Antibody Fv design against an Aeromonas DUF7079 protein

The target was a DUF7079 family protein from Aeromonas, or possibly one domain of it. The site was a largely helical surface with adjoining loops, offering aromatic side chains, polar groups and exposed backbone.

Target sequence: MADQVTTKDLYEALSDIFIDNEVDYAHIASIARHFPLVHVEWVLFEWVAPICCTNGCSPVPPVWSGFQSELLWHDIQALLAKQKNAGLVMRFLFHLRGRCLRRVYADEWRTLSALLALE

Starting antibody Fv: VH: QVQLVESGGGLIQPGGSLRLSCAASGFTISDRYMSWVRQAPGKGLEWVSVIYNNGLTVYADSVKGRFTISRDNSKNTLYLQMNSLRAEDTAVYYCARTRKNSTSFPYWGQGTLVTVSS VL: QSALTQPPSASGSPGQSVTISCTGTSSGDIPLDNVSWYQQHPGKAPKLMIYEVSKRSSGVPDRFSGSKSGNTASLTVSGLQAEDEADYYCSSYDPFDERTVFGGGTKLTVL

Backbone model:
């Protein structure tokens, strides 16, 4: 009853990392702390980042937009389905992309994960 | 000091129901992820279910639809309601608590035996 | 059958080193970046030895070490002692199903 934090809330919160403005990591952490750290890390780099960092990191929807949140949800569900149905070659390519994104956004992850560790 | 004490195990006939309890002390149960892990006699560990601190519950496919994990924060107690029990559910059932924000389990109870036999 | 594969047994003489492997399946790709290792003596609850691949749990001697390479995590027990004879389980997190997975276990015998 009291305000369950949902997977959709996690996606929206993590998408804030990809805005052009100053990122509110405290807000992101307030949502992400309800999930295991390994889950947050996976969702960030394997689901949210690939969607929100398109065309060489094209702009992503602002997190405050409800319509953008619904688009993010739908795009992630489509990606998840592709990953579940992927053959060995595509799984390798997904993992390679994930490794690249982890290097590109390492500082952002370090900032967020440090806040999550303090709780 | 952290303690987890399971209870409620016993002998039950196939198709029966049983509720396991895990009394927690030394921490607030809603602040950690709590799981049930079982081990059939002579077999390996099998994860059964988790309840995350946001209330999300997840079940192994072998128990989905038959088992329900829950907690009572006022009693600091974790539960596993087991319905439609089968012989293959016979196992020692462990209550386990994670490290903060983690999926590793540094704290385990001593287990309670559930035997499903006619 | 588990998505994490361990050899069913391993053995070594006192003072030797033994390595136990934990391999993810290619089709179910369980990330091994947060592998944990558990020791279980007969009749006892499991004890967490290693978490996050290589970090030792409190009170675990440094002769227990963890590593990973590619799709395989490894637990190495150096300087084998009689009390190391136990069952060892690896574990990791499956983000697609939001659940913990255990390997099938390895019985370590100290000769």
């Amino acid at each position: 009853m009291a305000d369950q934090v949902t997977t959709k809330d996690l996606y929206e919160a993590l998408s804030d990392i990809f805005i052009d403005n100053e990122v509110d990591y405290a807000h992101i952490a307030s949502i992400a702390r309800h999930f295991p750290l390994v889950h947050v890390e996976w969702v960030l780099f394997e689901w949210v980042a690939p969607i929100c960092c398109t065309n060489g990191c094209s702009p992503v929807p602002p997190v405050w937009s409800g319509f953008q949140s619904e688009l993010l949800w739908h795009d992630i569900q489509a990606l998840l389905a592709k990953q579940k149905n992927a053959g060995l070659v595509m799984r390798f390519l997904f993992h390679l992309r994930g490794r690249c994104l982890r290097r590109v956004y390492a500082d952002e992850w370090r900032t967020l994960s440090a806040l999550l560790a303090l709780e | 000091q952290v303690q987890l004490v399971e209870s409620g195990g016993g002998l039950i006939q196939p198709g029966g129901s049983l509720r396991l309890s895990c009394a927690a002390s030394g921490f607030t149960i809603s602040d950690r992820y709590m799981s049930w892990v079982r081990q059939a006699p002579g077999k390996g560990l099998e994860w059964v279910s988790v309840i995350y601190n946001n209330g999300l519950t997840v079940y192994a496919d072998s128990v989905k639809g038959r088992f329900t994990i829950s907690r009572d924060n006022s009693k600091n107690t974790l539960y596993l309601q087991m319905n439609s029990l089968r012989a293959e559910d016979t196992a020692v059932y462990y209550c386990a608590r994670t490290r903060k924000n983690s999926t590793s389990f540094p704290y385990w109870g001593q287990g309670t035996l559930v035997t499903v036999s006619s | 059958q588990s998505a994490l594969t361990q050899p069913p047994s391993a053995s070594g003489s006192p003072g030797q080193s033994v390595t136990i492997s934990c391999t993810g399946t290619s089709s179910g790709d369980i990330p091994l970046d947060n592998v944990s290792w558990y020791q279980q003596h007969p009749g006892k609850a499991p004890k967490l030895m290693i978490y996050e691949v290589s970090k030792r749990s409190s009170g675990v001697p440094d002769r227990f070490s963890g590593s990973k390479s590619g799709n395989t995590a490894s637990l190495t027990v150096s300087g084998l002692q009689a009390e190391d004879e136990a069952d060892y389980y690896c574990s990791s997190y499956d983000p697609f199903d939001e659940r913990t997975v255990f390997g099938g276990g390895t019985k370590l015998t100290v000769l």

Every structure and outcome described here was computed, and none was measured. Numbering is sequential along each chain. Antibody residues are marked heavy or light, and unmarked residues belong to the target. Each mutant was built on, and compared with, the best design so far, called the reference.

1. We begin in CDR-H2, with heavy Asn53→Ser/Leu56→Thr. The asparagine had grazed Arg33 and His34, and the leucine Gln4. The mutant came out behind in the prediction and was set aside. It had no reliable pose, so contacts could not explain the loss, though shortening both side chains may have loosened the loop's fit.

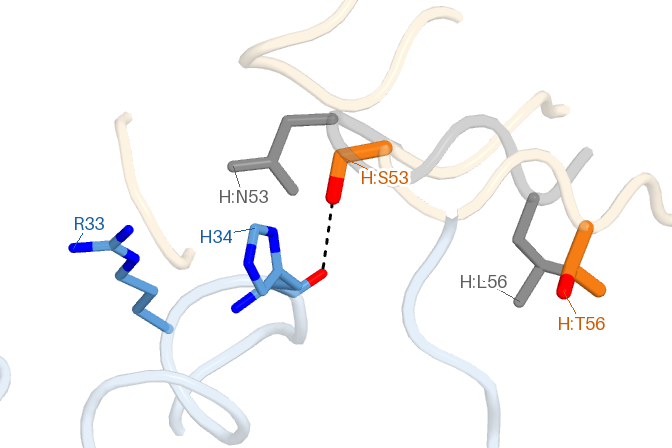
Heavy Asn53→Ser/Leu56→Thr near Arg33 and His34, with old side chains gray, new ones orange and target residues blue. Each close-up shows one of several predicted models, with close polar atoms joined by dashes; some don't hold up in repeat predictions, and the text doesn't count them.

2. Light Pro95→Trp/Phe96→Arg altered CDR-L3. The proline had rested on Trp42, and the phenylalanine against Trp42, Trp47, Leu80, Gln83 and Lys84. A large predicted loss followed, with no trustworthy pose. Arginine plausibly suited this mostly nonpolar patch beside a lysine poorly, while tryptophan could have crowded or reshaped the loop. Either might have been responsible.

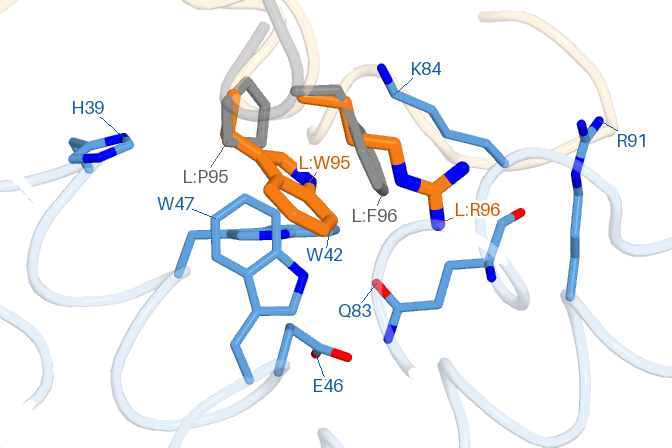
Light Pro95→Trp/Phe96→Arg laid onto the earlier pose, near Trp42, Trp47, Gln83 and Lys84.

3. In light Ser27→Thr/Glu98→Asp, the serine had hydrogen-bonded to Arg91 through its backbone, and the glutamate had lain against His39. Predicted binding was sharply reduced, and the complex could not be modelled with confidence. Aspartate may have been too short to reach His39, or threonine's branch may have disturbed CDR-L1.

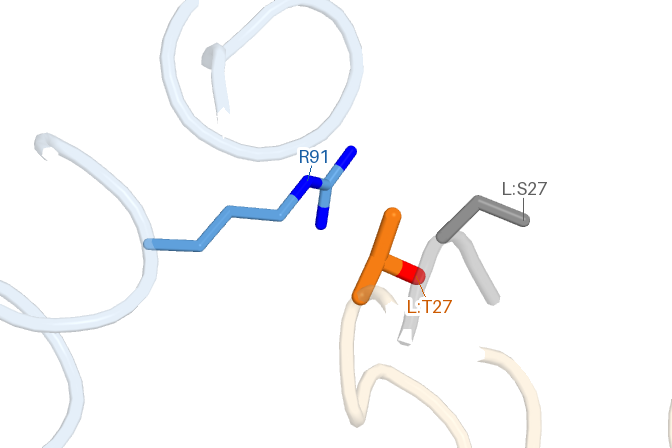
Light Ser27→Thr beside Arg91.

4. Light Asp29→Thr/Asn34→Asp removed one negative charge from CDR-L1 and introduced another. The aspartate had only brushed Arg91, and the asparagine had sat against Val38. This mutant came out ahead in the prediction and became the reference. The new residues made the same contacts, while heavy Tyr33 lost its packing on Phe35 and heavy Lys100 its hydrogen bond to the Glu119 backbone. The contacts thus did not explain the gain, although the charge may have been better placed.

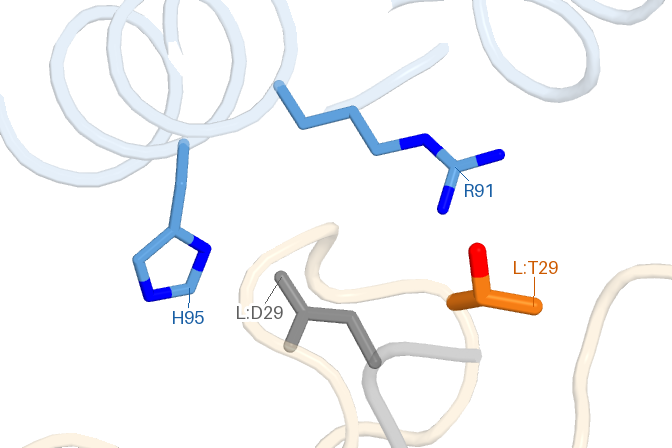
Light Asp29→Thr near Arg91 and His95.

5. Next came heavy Leu56→Val/light Ser27→Arg, at residues that in the reference only skimmed Gln4 and Arg91, respectively. Predicted binding was essentially unchanged, and the reference stayed. The valine grazed Gln4 and Val5, and the arginine bonded to Arg91 through its own backbone, an interaction that needs no particular side chain.

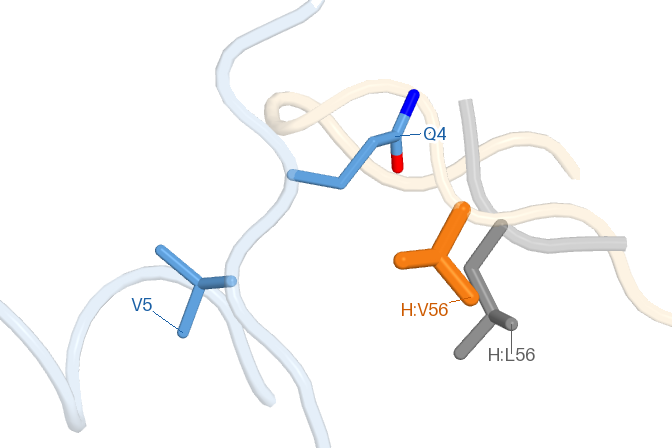
Heavy Leu56→Val beside Gln4 and Val5.

6. Light Asp34→Ser/Tyr93→Asp changed both residues lying against Val38. The tyrosine had also packed on His39 and hydrogen-bonded to it. The mutant fell far behind in the prediction, without a dependable pose. Trading a broad ring for a short, charged group probably left this surface poorly covered, but the serine may have shared the blame.

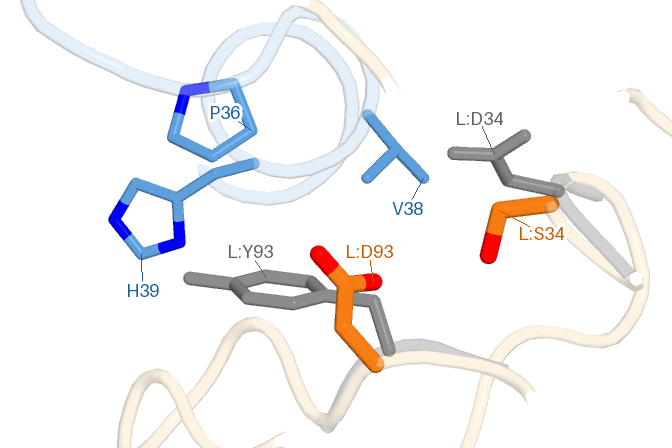
Light Asp34→Ser/Tyr93→Asp laid onto the earlier pose, near Pro36, Val38 and His39.

7. Heavy Tyr33→Phe removed the hydroxyl from a CDR-H1 ring that rested on Pro36. The result was a predicted gain, and this mutant became the reference. The phenylalanine lay against His34 and Phe35 as well as Pro36. The tyrosine's initial hydrogen bond to the Phe35 backbone had already lapsed, so its hydroxyl may have been taking up room for little return.

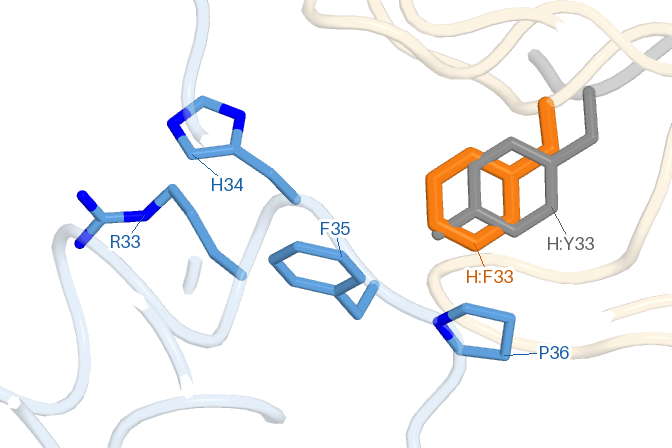
Heavy Tyr33→Phe with Arg33, His34, Phe35 and Pro36.

8. Heavy Phe105→Leu changed a CDR-H3 residue with no persistent target contact. The prediction stayed about level, and the change was not kept. Leucine also stayed clear of the target and presumably served as an adequate hydrophobic substitute.

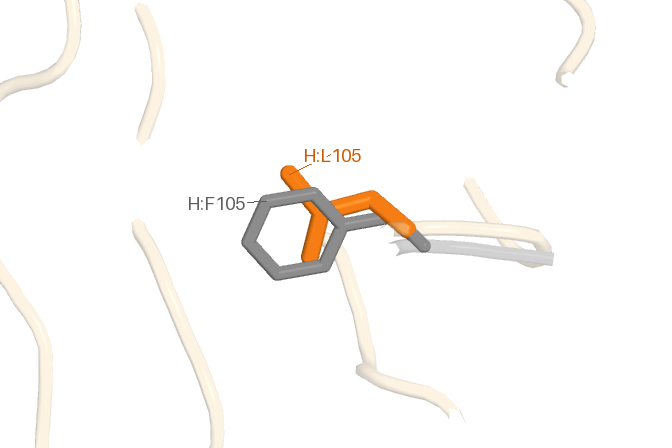
Heavy Phe105→Leu, with no target residue close enough to be drawn.

9. With heavy Asn54→Gly/light Glu98→Gln, both chains changed. The asparagine had hydrogen-bonded to the Val5 backbone and leaned on His34, while the glutamate had bonded to Thr7 and packed on His39. Predicted binding was improved, and both changes entered the reference. Glycine bonded to Val5 backbone to backbone, glutamine preserved the glutamate's contacts, and light Asp97 gained a salt bridge to Lys84. Glycine may have let the main chains approach, and removing a neighbouring negative charge may have helped light Asp97 settle. Their contributions were not separated.

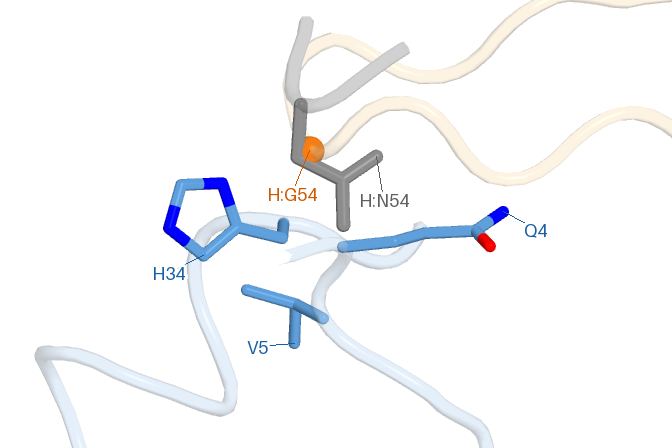
Heavy Asn54→Gly near Gln4, Val5 and His34.

10. Heavy Thr98→Ser/light Ile30→Val trimmed residues that had no lasting contact with the target. There was no clear predicted gain or loss, so the reference stood. Neither replacement engaged the target, which probably explained the indifference.

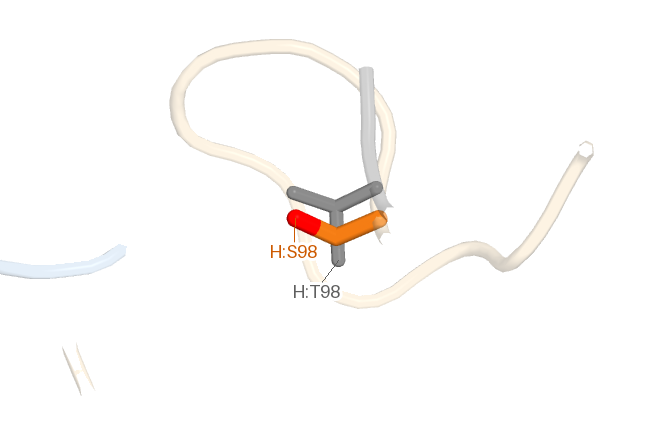
Heavy Thr98→Ser, with no target residue within drawing range.

11. In heavy Arg32→Tyr/Asn101→Gly, the arginine had made no regular contact, while the asparagine had shared a backbone-to-backbone hydrogen bond with Leu37. The mutant roughly tied with the reference in the prediction and was not adopted. Tyrosine found no steady partner, and glycine kept the bond, suggesting that the main chain did the work there.

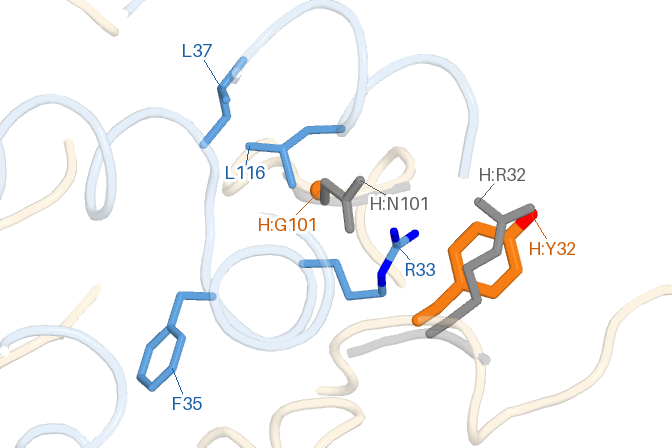
Heavy Arg32→Tyr/Asn101→Gly near Arg33, Phe35, Leu37 and Leu116.

12. Light Gly28→Asp/Asp34→Ala replaced a glycine that brushed Arg91 and the aspartate against Val38. Predicted binding was reduced. Alanine still touched Val38, but the new aspartate made no stable contact. Heavy Gly54 lost its bond to Val5, and CDR-H3 shifted: heavy Lys100 left Glu119 and took over the Leu37 backbone bond, while heavy Asn101 packed on Leu37 and bonded to the Val38 backbone. Either change might have nudged the whole Fv into a less favorable position.

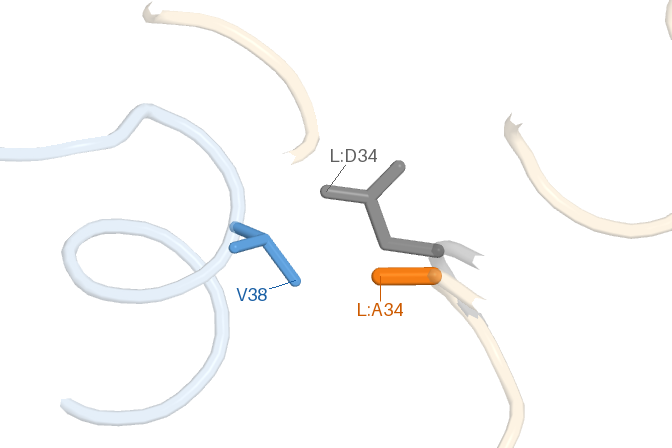
Light Asp34→Ala beside Val38.

13. Light Phe96→Tyr added a hydroxyl to the ring lying among Trp42, Trp47, Leu80, Gln83 and Lys84. Predicted binding held about steady, and phenylalanine was retained. Tyrosine kept that packing and added a hydrogen bond to Gln83, whose benefit may have been offset by the cost of shedding water.

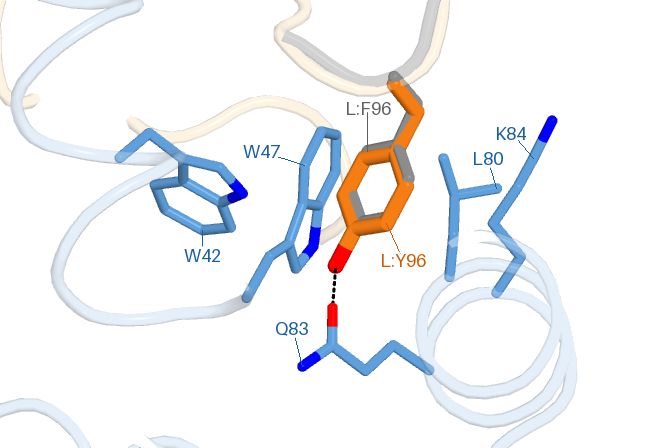
Light Phe96→Tyr among Trp42, Trp47, Leu80, Gln83 and Lys84.

14. Heavy Gly55→Leu/light Asp34→Asn changed a glycine whose backbone bonded to Gln4, and restored the original residue against Val38. This mutant came out behind in the prediction. The asparagine still met Val38, but leucine merely grazed Gln4. The backbone bonds from heavy Gly54 to Val5 and heavy Asn101 to Leu37 disappeared, the latter giving way to packing. Leucine may have hindered a turn suited to glycine, and the lost charge may also have mattered.

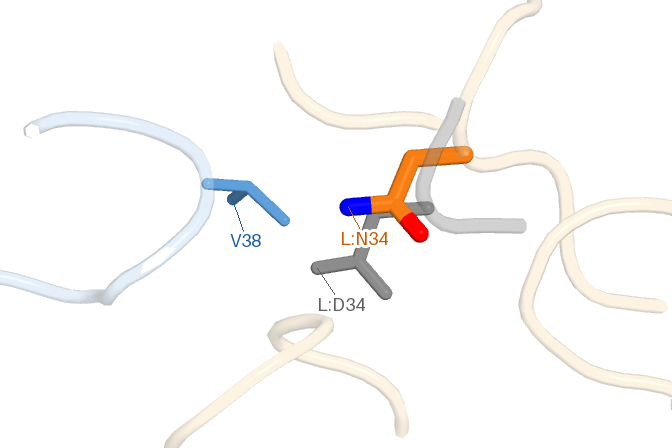
Light Asp34→Asn beside Val38.

15. Heavy Phe33→Asp put a small acid in place of the ring covering His34, Phe35 and Pro36. Predicted binding was about unchanged, and the reference remained. Aspartate only skimmed His34 and Pro36, so the contacts did not explain the tie. Phenylalanine's earlier predicted advantage may have owed more to losing tyrosine's hydroxyl than to extra packing.

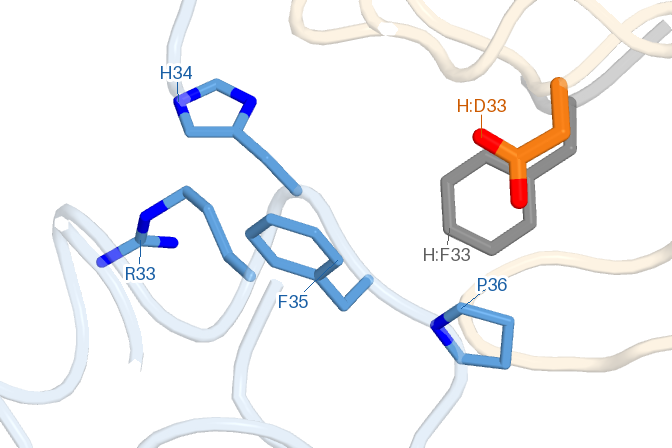
Heavy Phe33→Asp with Arg33, His34, Phe35 and Pro36.

The best design was mutant 9, carrying heavy Tyr33→Phe/Asn54→Gly and light Asp29→Thr/Asn34→Asp/Glu98→Gln. It came out far ahead of the start in the prediction, with a confidently modelled interface.

Final sequence: VH: QVQLVESGGGLIQPGGSLRLSCAASGFTISDRFMSWVRQAPGKGLEWVSVIYNGGLTVYADSVKGRFTISRDNSKNTLYLQMNSLRAEDTAVYYCARTRKNSTSFPYWGQGTLVTVSS VL: QSALTQPPSASGSPGQSVTISCTGTSSGTIPLDDVSWYQQHPGKAPKLMIYEVSKRSSGVPDRFSGSKSGNTASLTVSGLQAEDEADYYCSSYDPFDQRTVFGGGTKLTVL

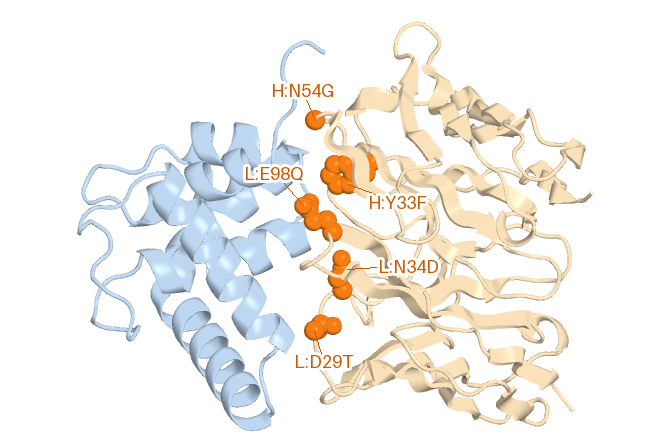
The whole final complex, with the target pale blue, the binder pale orange and side chains that differ from the start as orange spheres.

So what did this target want? The predictions favored an aromatic ring at light 96, either phenylalanine or tyrosine, against Trp42, Trp47 and Leu80, with light Pro95 alongside and light Tyr93 covering Val38 and His39. They favored aspartate at light 34, although it was never tested alone. Light Gln98 reached Thr7 and His39, and light Asp97 paired with Lys84.

On the heavy chain, the predictions favored glycines at 54 and 55, bonding through their backbones to Val5 and Gln4, with heavy Asn53 against His34. Heavy 101 bonded to Leu37 whether it was asparagine or glycine. At heavy 33, near Pro36, phenylalanine was preferred to tyrosine, and aspartate did about as well as phenylalanine.

On the evidence of paired changes, the predictions argued against charged replacements for the CDR-L3 rings, bulk at light 95 or heavy 55, and shorter side chains at light 98 or heavy 53. Conservative changes away from the interface offered no predicted benefit.